Side-chain changes in a nanobody against L-dopachrome isomerase

The target is L-dopachrome isomerase from Streptophytina: MPTLNLFTNIPVDAVTTSDILKDATKALSKIIGKPESYVMVVMHGGVPIVFAGTEAPAAFAEVISIGGLGQSVNAKLSSTIADILQTKLSIDSSRFYIKFFDSPRPFFGFNGTTF

The starting nanobody, numbered sequentially along its chain: QWQLVESGGGLVQAGGSLRLSCTASGFTVSTVVMGWYRQTAGNEREWVAFIEPEGEINYADSVEGRFTISRDNAKNTVYLQMNSLKPEDTAVYYCAAFGRDPSVGPESEYWGQGTPVTVSS

Predicted starting complex, target first:
């Protein structure tokens, strides 16, 4: 159930997308402490973004999880995802927003029902 | 009912080894993700290792190369072989099972009672 929804205005080719999806999956699993088989990562490249009045490279992300989030975990996720974006896409961490959502079980659906 | 019973904890000298066992009842360990966690006093539980139904294994960076998770399907048991133990490995170790079928009940995660491990220098 840990879910990363990731948006960037950088066009991202298939190989780089696959690398980001794999690295982010491992990062979410290790930092949140949930199996990789629970993790979903969604990548949206080439999406229009303006931040601080400019279209320079930027990104936005949302992390949703049923538990496992908190100040320490969130800080580590923020820095780790920022490092992935900088390494793979040359996006400066100062142009990256990430929001964390702790979801109650009934507010998260899977397999035709809720948790 | 899903139940997990850990055993094998104890006191060991630094550099030593221990093997933890987790026996499951009410489900088959090869059908779900099985894992080990540990918790030190005053801290949240820390993930240690996972074994997937298909056999893929993942470790926390702090234990990779020293700990080995394995599964014996005939005994419905998961093991954690802990080698080259350090004082920092001192914790209560918990076995966990992760289901994905919410229709079975309100719980998708099941936990054992824990087995204490103390590594002395």
């Amino acid at each position: 159930m840990p879910t990363l929804n990731l948006f960037t205005n950088i066009p991202v080719d298939a190989v780089t997308t696959s690398d980001i999806l794999k690295d982010a999956t491992k990062a979410l699993s290790k930092i949140i402490g949930k199996p990789e088989s629970y993790v979903m990562v969604v990548m949206h490249g080439g999406v229009p973004i303006v931040f601080a009045g400019t279209e320079a490279p930027a990104a936005f992300a949302e992390v949703i999880s049923i538990g496992g989030l908190g100040q320490s975990v969130n800080a580590k996720l923020s820095s780790t995802i920022a490092d992935i974006l900088q390494t793979k896409l040359s996006i400066d961490s100062s142009r990256f927003y990430i929001k964390f959502f702790d979801s109650p079980r009934p507010f998260f659906g899977f397999n035709g029902t809720t948790f | 009912q899903w139940q997990l019973v850990e055993s094998g904890g104890g006191l060991v000298q630094a550099g030593g080894s221990l093997r933890l066992s987790c026996t499951a009842s009410g489900f088959t360990v090869s059908t779900v993700v099985m894992g080990w966690y540990r918790q030190t006093a005053g801290n949240e539980r820390e993930w240690v290792a996972f074994i997937e139904p298909e056999g893929e294994i993942n470790y926390a960076d702090s234990v990779e190369g020293r700990f080995t998770i394995s599964r014996d399907n005939a005994k419905n048991t998961v093991y954690l072989q802990m080698n080259s133990l350090k004082p920092e490995d001192t914790a209560v170790y918990y076995c966990a099972a992760f289901g994905r079928d919410p229709s079975v009940g309100p719980e998708s995660e099941y936990w054992g009672q824990g087995t204490p491990v103390t590594v002395s220098s």

All structures and binding outcomes here are computed predictions, not laboratory measurements.

Trial 1. The binder's F98 rests against target P35 and Y38, while its R100 hydrogen-bonds to S37 and touches Y38 and F110. What happens with F to R at position 98 and R to N at position 100, both in CDR3?

Result: The variant is predicted to bind more weakly, so the starting design remains the baseline. No reliable pose emerges, and losing either side chain's contacts could be responsible.

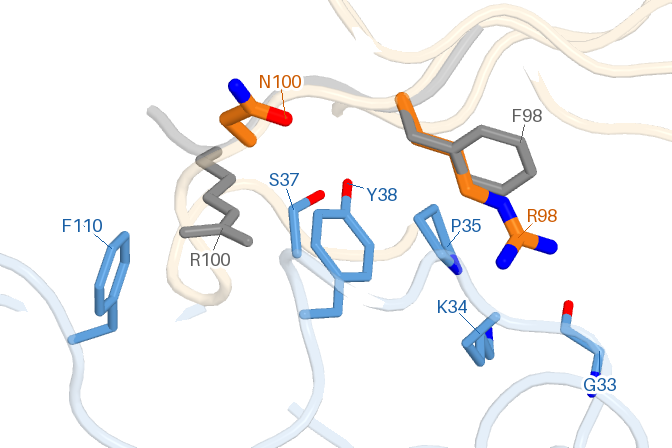
F to R at 98 and R to N at 100, overlaid on the earlier pose, with old side chains gray, new ones orange, and target residues including P35, S37 and Y38 blue. Here and below, any dashes link polar atoms that lie close in one sampled model; the text follows the consensus of the predictions, so the two can differ.

Trial 2. F50 in CDR2 covers target G33, K34 and P35, and P102 in CDR3 meets target T113. How do F to Y at position 50 and P to W at position 102 fare together?

Result: Predicted binding is greatly reduced. With no dependable pose, the two effects cannot be separated.

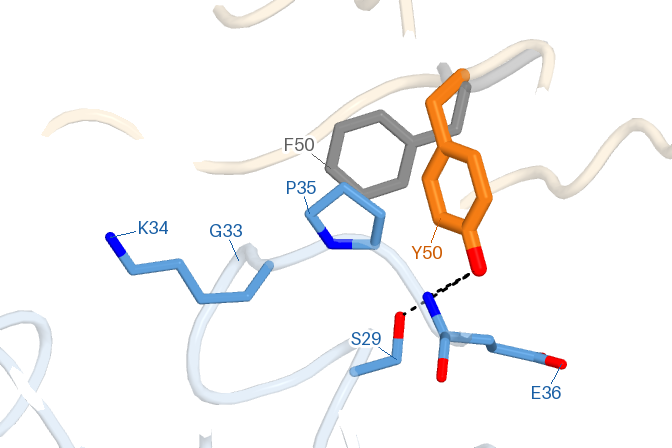
F to Y at 50, near target S29, G33, K34 and P35.

Trial 3. G99 in CDR3 hydrogen-bonds through its backbone to target Y38. What does G to L at position 99 do?

Result: Predicted binding is essentially unchanged, and glycine stays. The backbone bond survives, presumably because it needs no particular side chain, and new contacts with target F110 and N111 bring no evident benefit.

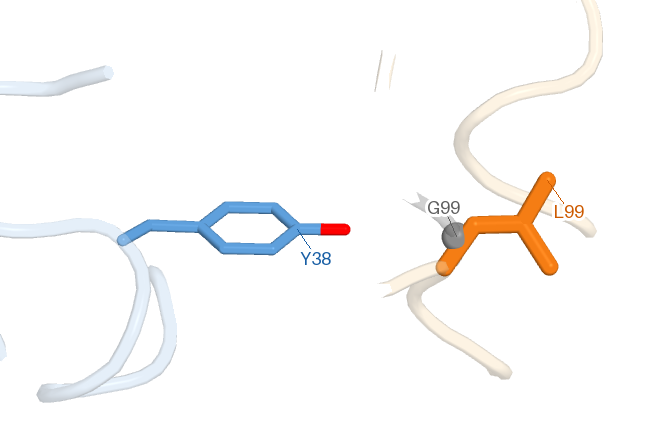
G to L at 99, beside target Y38.

Trial 4. E107 in CDR3 has no consistent partner on the target. What follows from E to M at position 107?

Result: The variant is predicted to bind more tightly and becomes the baseline. M107 lies against target F115, and the pose shifts, easing the binder's E56 away from the like-charged target E36. An aromatic ring probably suits a flexible, nonpolar neighbour better than a carboxylate.

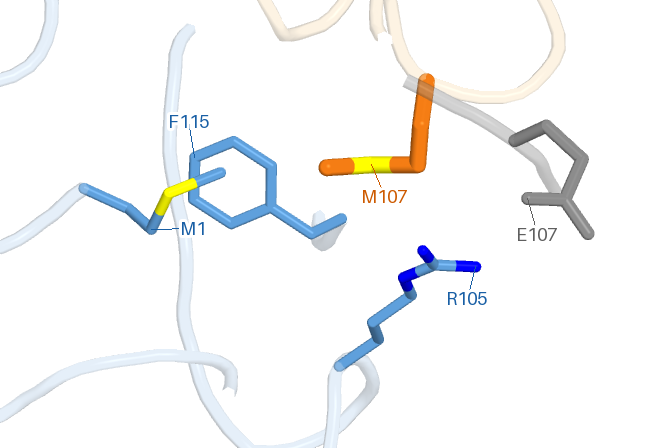
E to M at 107, with target M1, R105 and F115.

Trial 5. Next door, the binder's P106 also lacks a steady contact. What about P to K at position 106?

Result: It comes out behind in the prediction. Lysine reaches target F115, but the pose moves and some packing against target G33, K34 and F110 disappears, which may outweigh the gain.

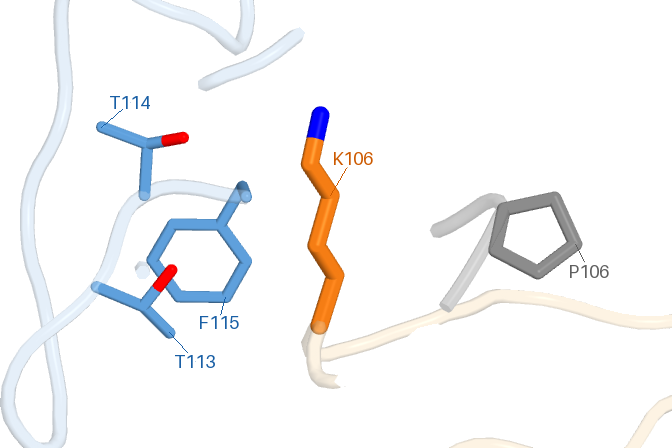
P to K at 106, near target T113, T114 and F115, with the old binder overlaid on the new pose.

Trial 6. The binder's F98 still touches target P35 and Y38, and P106 has no regular partner. What if F to E at position 98 accompanies P to K at position 106?

Result: The pair is predicted to strengthen binding, and both enter the baseline. In a shifted pose, E98 forms salt bridges with target K34 and R105 while touching Y38. K106 lies against target F115 and hydrogen-bonds to its backbone. Since lysine alone falls behind, glutamate appears to make the difference, probably by pairing with two positive charges.

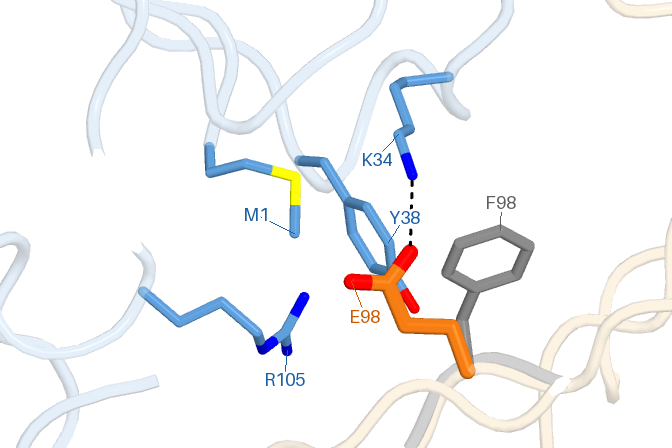
F to E at 98, among target K34, Y38 and R105, with the old binder overlaid on the new pose.

Trial 7. E52 in CDR2 now sits against target P35. How does E to H at position 52 compare?

Result: Predicted binding falls sharply, and the change is dropped. The binder cannot be placed with confidence; the ring's bulk or the lost negative charge might be the cause.

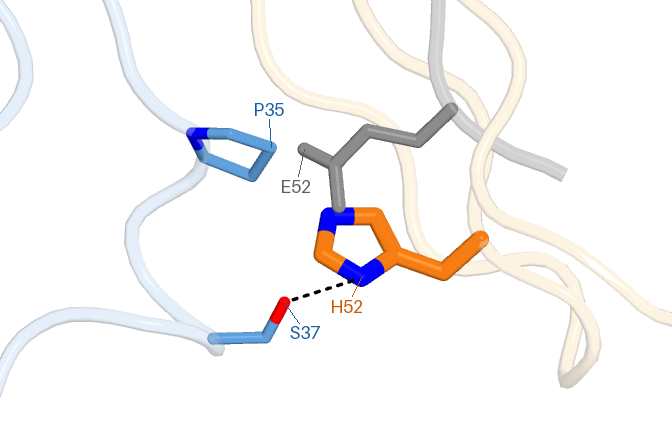
E to H at 52, near target P35 and S37.

Trial 8. Y59 in CDR2 hydrogen-bonds through its backbone to target K30, and G105 in CDR3 grazes target T113. What comes of Y to W at position 59 with G to R at position 105?

Result: The pair comes out far behind in the prediction. Both contacts persist, while target K30 trades a salt bridge with binder E64 for a hydrogen bond with N58. This trial cannot apportion the blame.

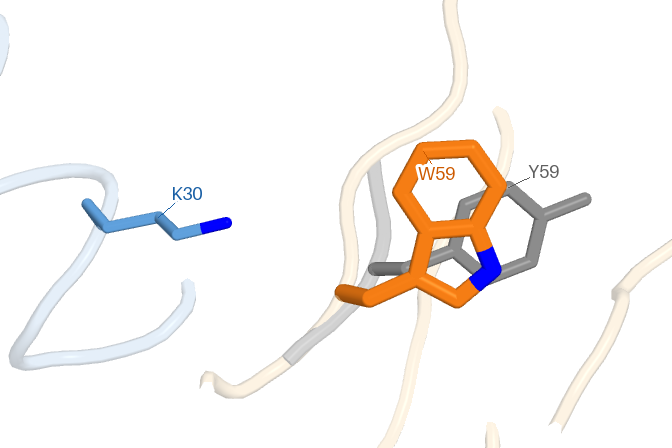
Y to W at 59, beside target K30.

Trial 9. E54 in CDR2 makes no lasting target contact. What does reversing its charge, E to K at position 54, do?

Result: It is predicted to impair binding severely. K54 finds no partner either, yet E98 loses target K34 and K106 loses target F115. Local contacts offer no explanation, though a longer-range charge effect is possible.

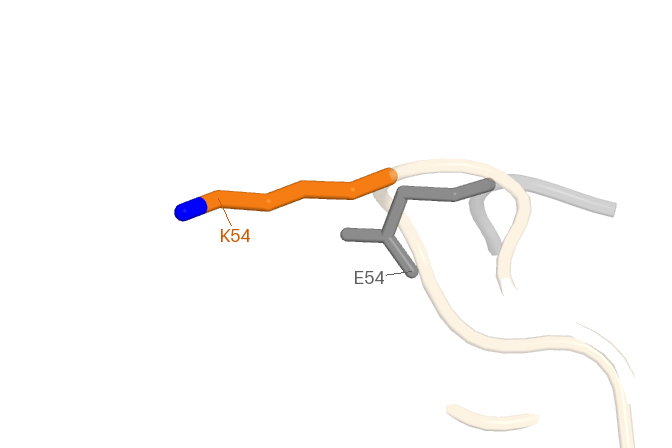
E to K at 54, with no target residue close enough to draw.

Trial 10. The binder's K106 holds target F115 by packing and a hydrogen bond. Where does K to L at position 106 land?

Result: Far behind the baseline in the prediction. Leucine only brushes target T113 and T114, and both E98 and E109 lose their bridges to target K34. Lysine's reach and hydrogen-bonding tip probably matter in this pose.

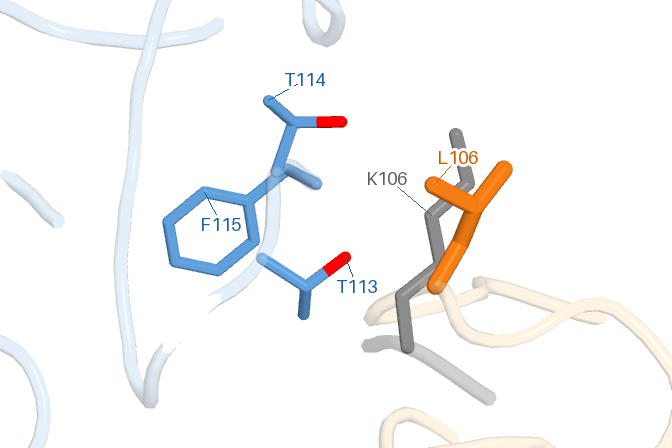
K to L at 106, near target T113, T114 and F115.

Trial 11. V33 in CDR1 touches target P35, and the backbone of Y59 bonds to target K30. How do V to I at position 33 and Y to F at position 59 fare?

Result: The variant is predicted to bind much more weakly. I33 also reaches target Y38 and F59 keeps the backbone bond, but E98 loses target K34 and K106 loses target F115. Either change might unsettle CDR3 indirectly.

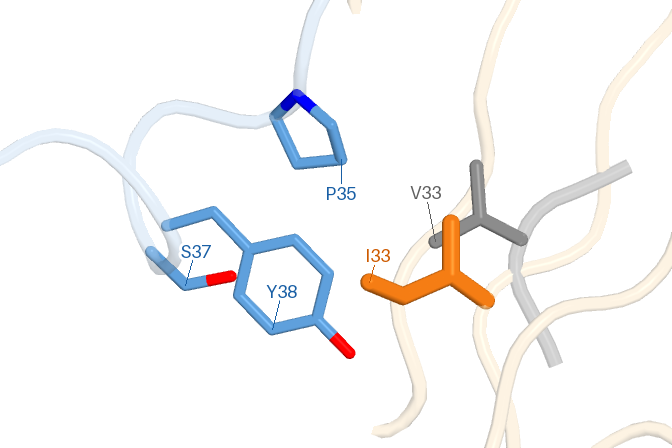
V to I at 33, with target P35, S37 and Y38.

Trial 12. Given that same backbone bond to target K30, what does Y to W at position 59 do alone?

Result: Predicted binding is greatly reduced, so tryptophan could account for trial 8 by itself. The bond remains, and binder E56 moves near target E36, but the contacts do not clearly explain so large a loss.

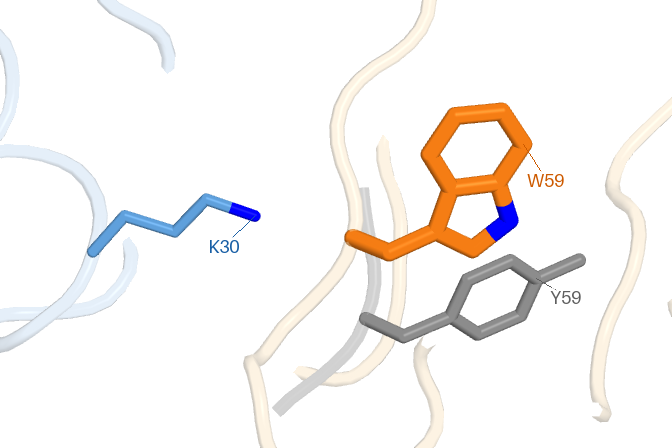
Y to W at 59, shown with target K30.

Trial 13. With binder Y59 bonded to target K30 and G105 skimming target T113, what about Y to F at position 59 plus G to M at position 105?

Result: Together they are predicted to weaken binding markedly. F59 keeps its bond and the M105 backbone gains one to T113, but the E98 bridge to target K34 and the K106 bond to target F115 vanish. Phenylalanine, shared with trial 11, is a suspect, though not isolated.

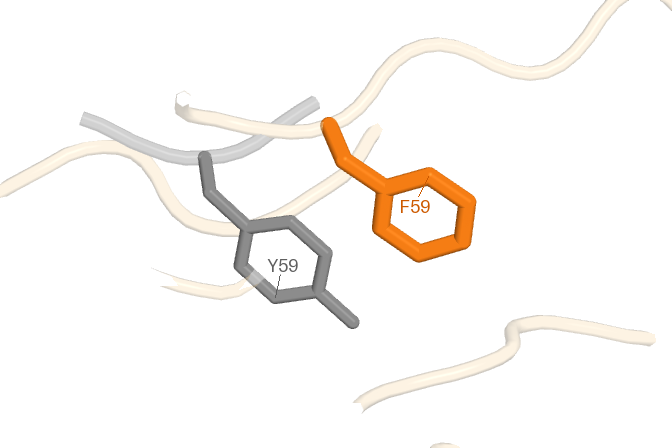
Y to F at 59, with no target residue near enough to show.

Trial 14. Binder F50 lies over target G33, K34 and P35, while E98 bridges target K34 and R105. What happens with F to Y at position 50 and E to A at position 98?

Result: The variant comes out far behind in the prediction, without a trustworthy pose. Alanine cannot form salt bridges, a plausible but unproven cause.

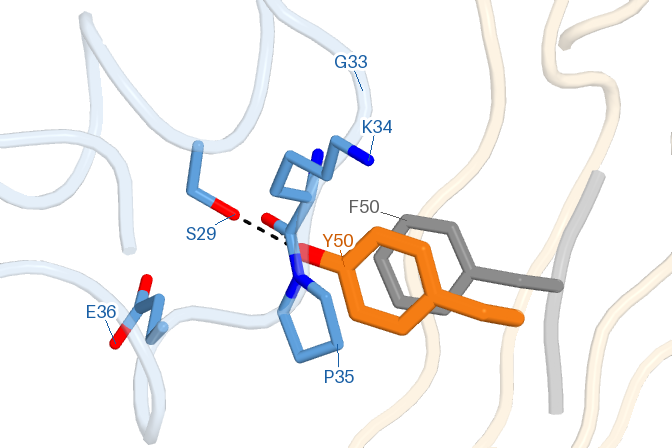
F to Y at 50, alongside target S29 and G33 through E36.

Trial 15. S108 in CDR3 makes only glancing contact with target R105. How does S to Y at position 108 compare?

Result: It is predicted to bind more weakly. Tyrosine engages R105 no further, and K106 loses its hydrogen bond to target F115, perhaps because the added bulk disturbs the loop.

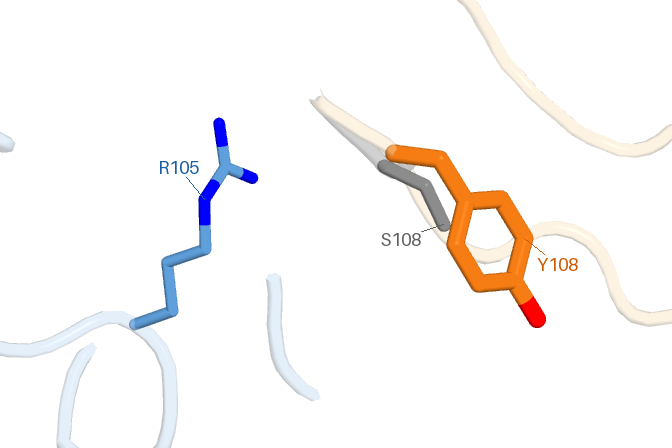
S to Y at 108, beside target R105.

Trial 16. Binder F50 covers target G33 through P35, and E52 also touches P35. What follows from F to Y at position 50 with E to D at position 52?

Result: Predicted binding is improved, and both changes join the baseline. Y50 keeps the packing and adds a hydrogen bond to target S29, D52 stays against P35, and binder N58 bonds to target K30. Tyrosine appears in two earlier losing pairs, so its value may depend on its partner; the shorter acid might help it settle. Neither change earns the credit alone.

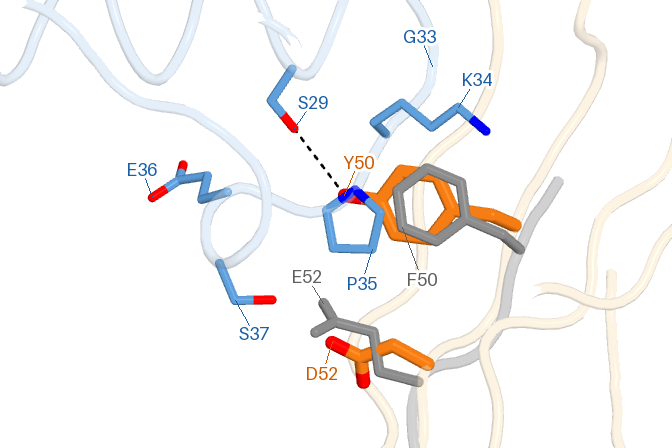
F to Y at 50 and E to D at 52, near target S29 and G33 through S37.

Trial 17. Binder Y50 now bonds to target S29 and covers G33 through P35, while N58 bonds to target K30. What do Y to E at position 50 and N to Q at position 58 do?

Result: They are predicted to impair binding greatly, leaving the pose uncertain. Replacing a broad ring with a charge probably sacrifices packing, although the longer amide may contribute.

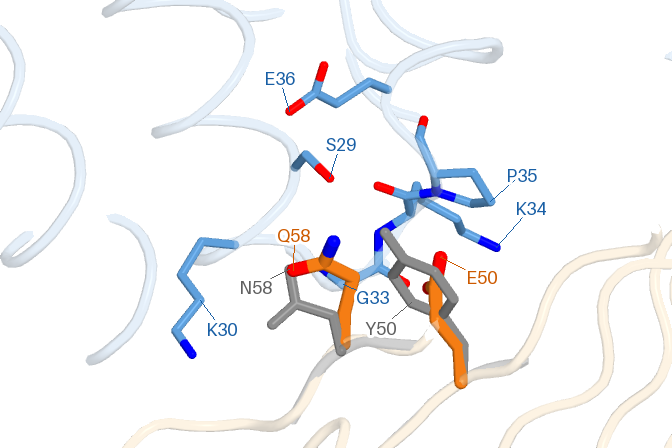
Y to E at 50 and N to Q at 58, overlaid on the earlier pose near target S29, K30 and P35.

Trial 18. Binder V33 now touches target P35 and Y38, and G105 just reaches target T113. How do V to W at position 33 and G to Q at position 105 fare?

Result: Much weaker binding is predicted. W33 meets target K34 and P35, Q105 adds no firm contact, and binder positions 33, 98 and 107 all lose target Y38. The large ring may crowd this patch.

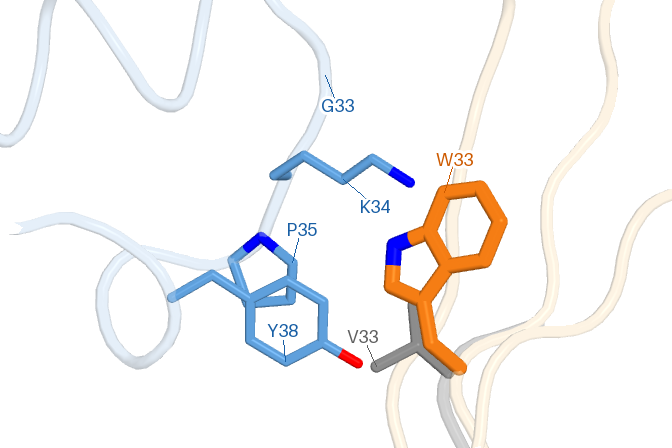
V to W at 33, among target G33, K34, P35 and Y38.

The best design overall is the baseline from trial 16, carrying Y50, D52, E98, K106 and M107, and it is predicted to bind far more tightly than the start: QWQLVESGGGLVQAGGSLRLSCTASGFTVSTVVMGWYRQTAGNEREWVAYIDPEGEINYADSVEGRFTISRDNAKNTVYLQMNSLKPEDTAVYYCAAEGRDPSVGKMSEYWGQGTPVTVSS

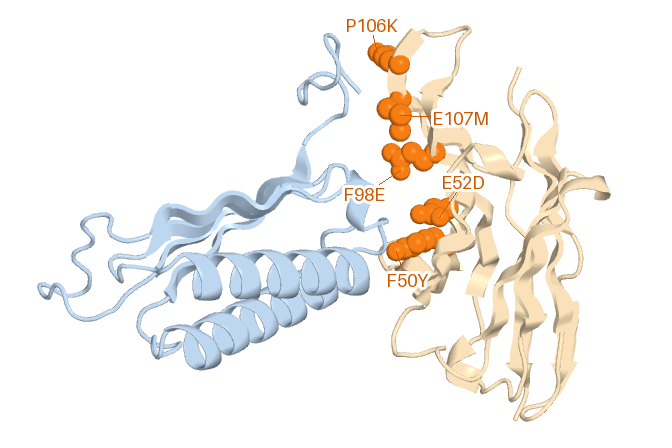
The final complex, with the target pale blue, the binder pale orange, and side chains that differ from the start as orange spheres.

What, then, does this target want? The predictions favor acids facing its positive charges: binder E98 between target K34 and R105, supported by E109 at K34 and by D61 and E64 at K30. They favor a flexible, nonpolar M107 against target Y38, F110 and F115, and a lysine at 106 reaching F115, provided E98 is present. Over target G33 to P35, they favor an aromatic ring at binder position 50, best as tyrosine paired with D52, beside a compact V33.

They disfavor histidine at binder position 52, lysine at 54, tryptophan at 59, leucine at 106 and tyrosine at 108. Variants enlarging 33, 102 or 105, or placing phenylalanine at 59, also fall behind, though always alongside another change. Even E54 and Y59, whose side chains show no steady target contact, are residues the predictions favor keeping.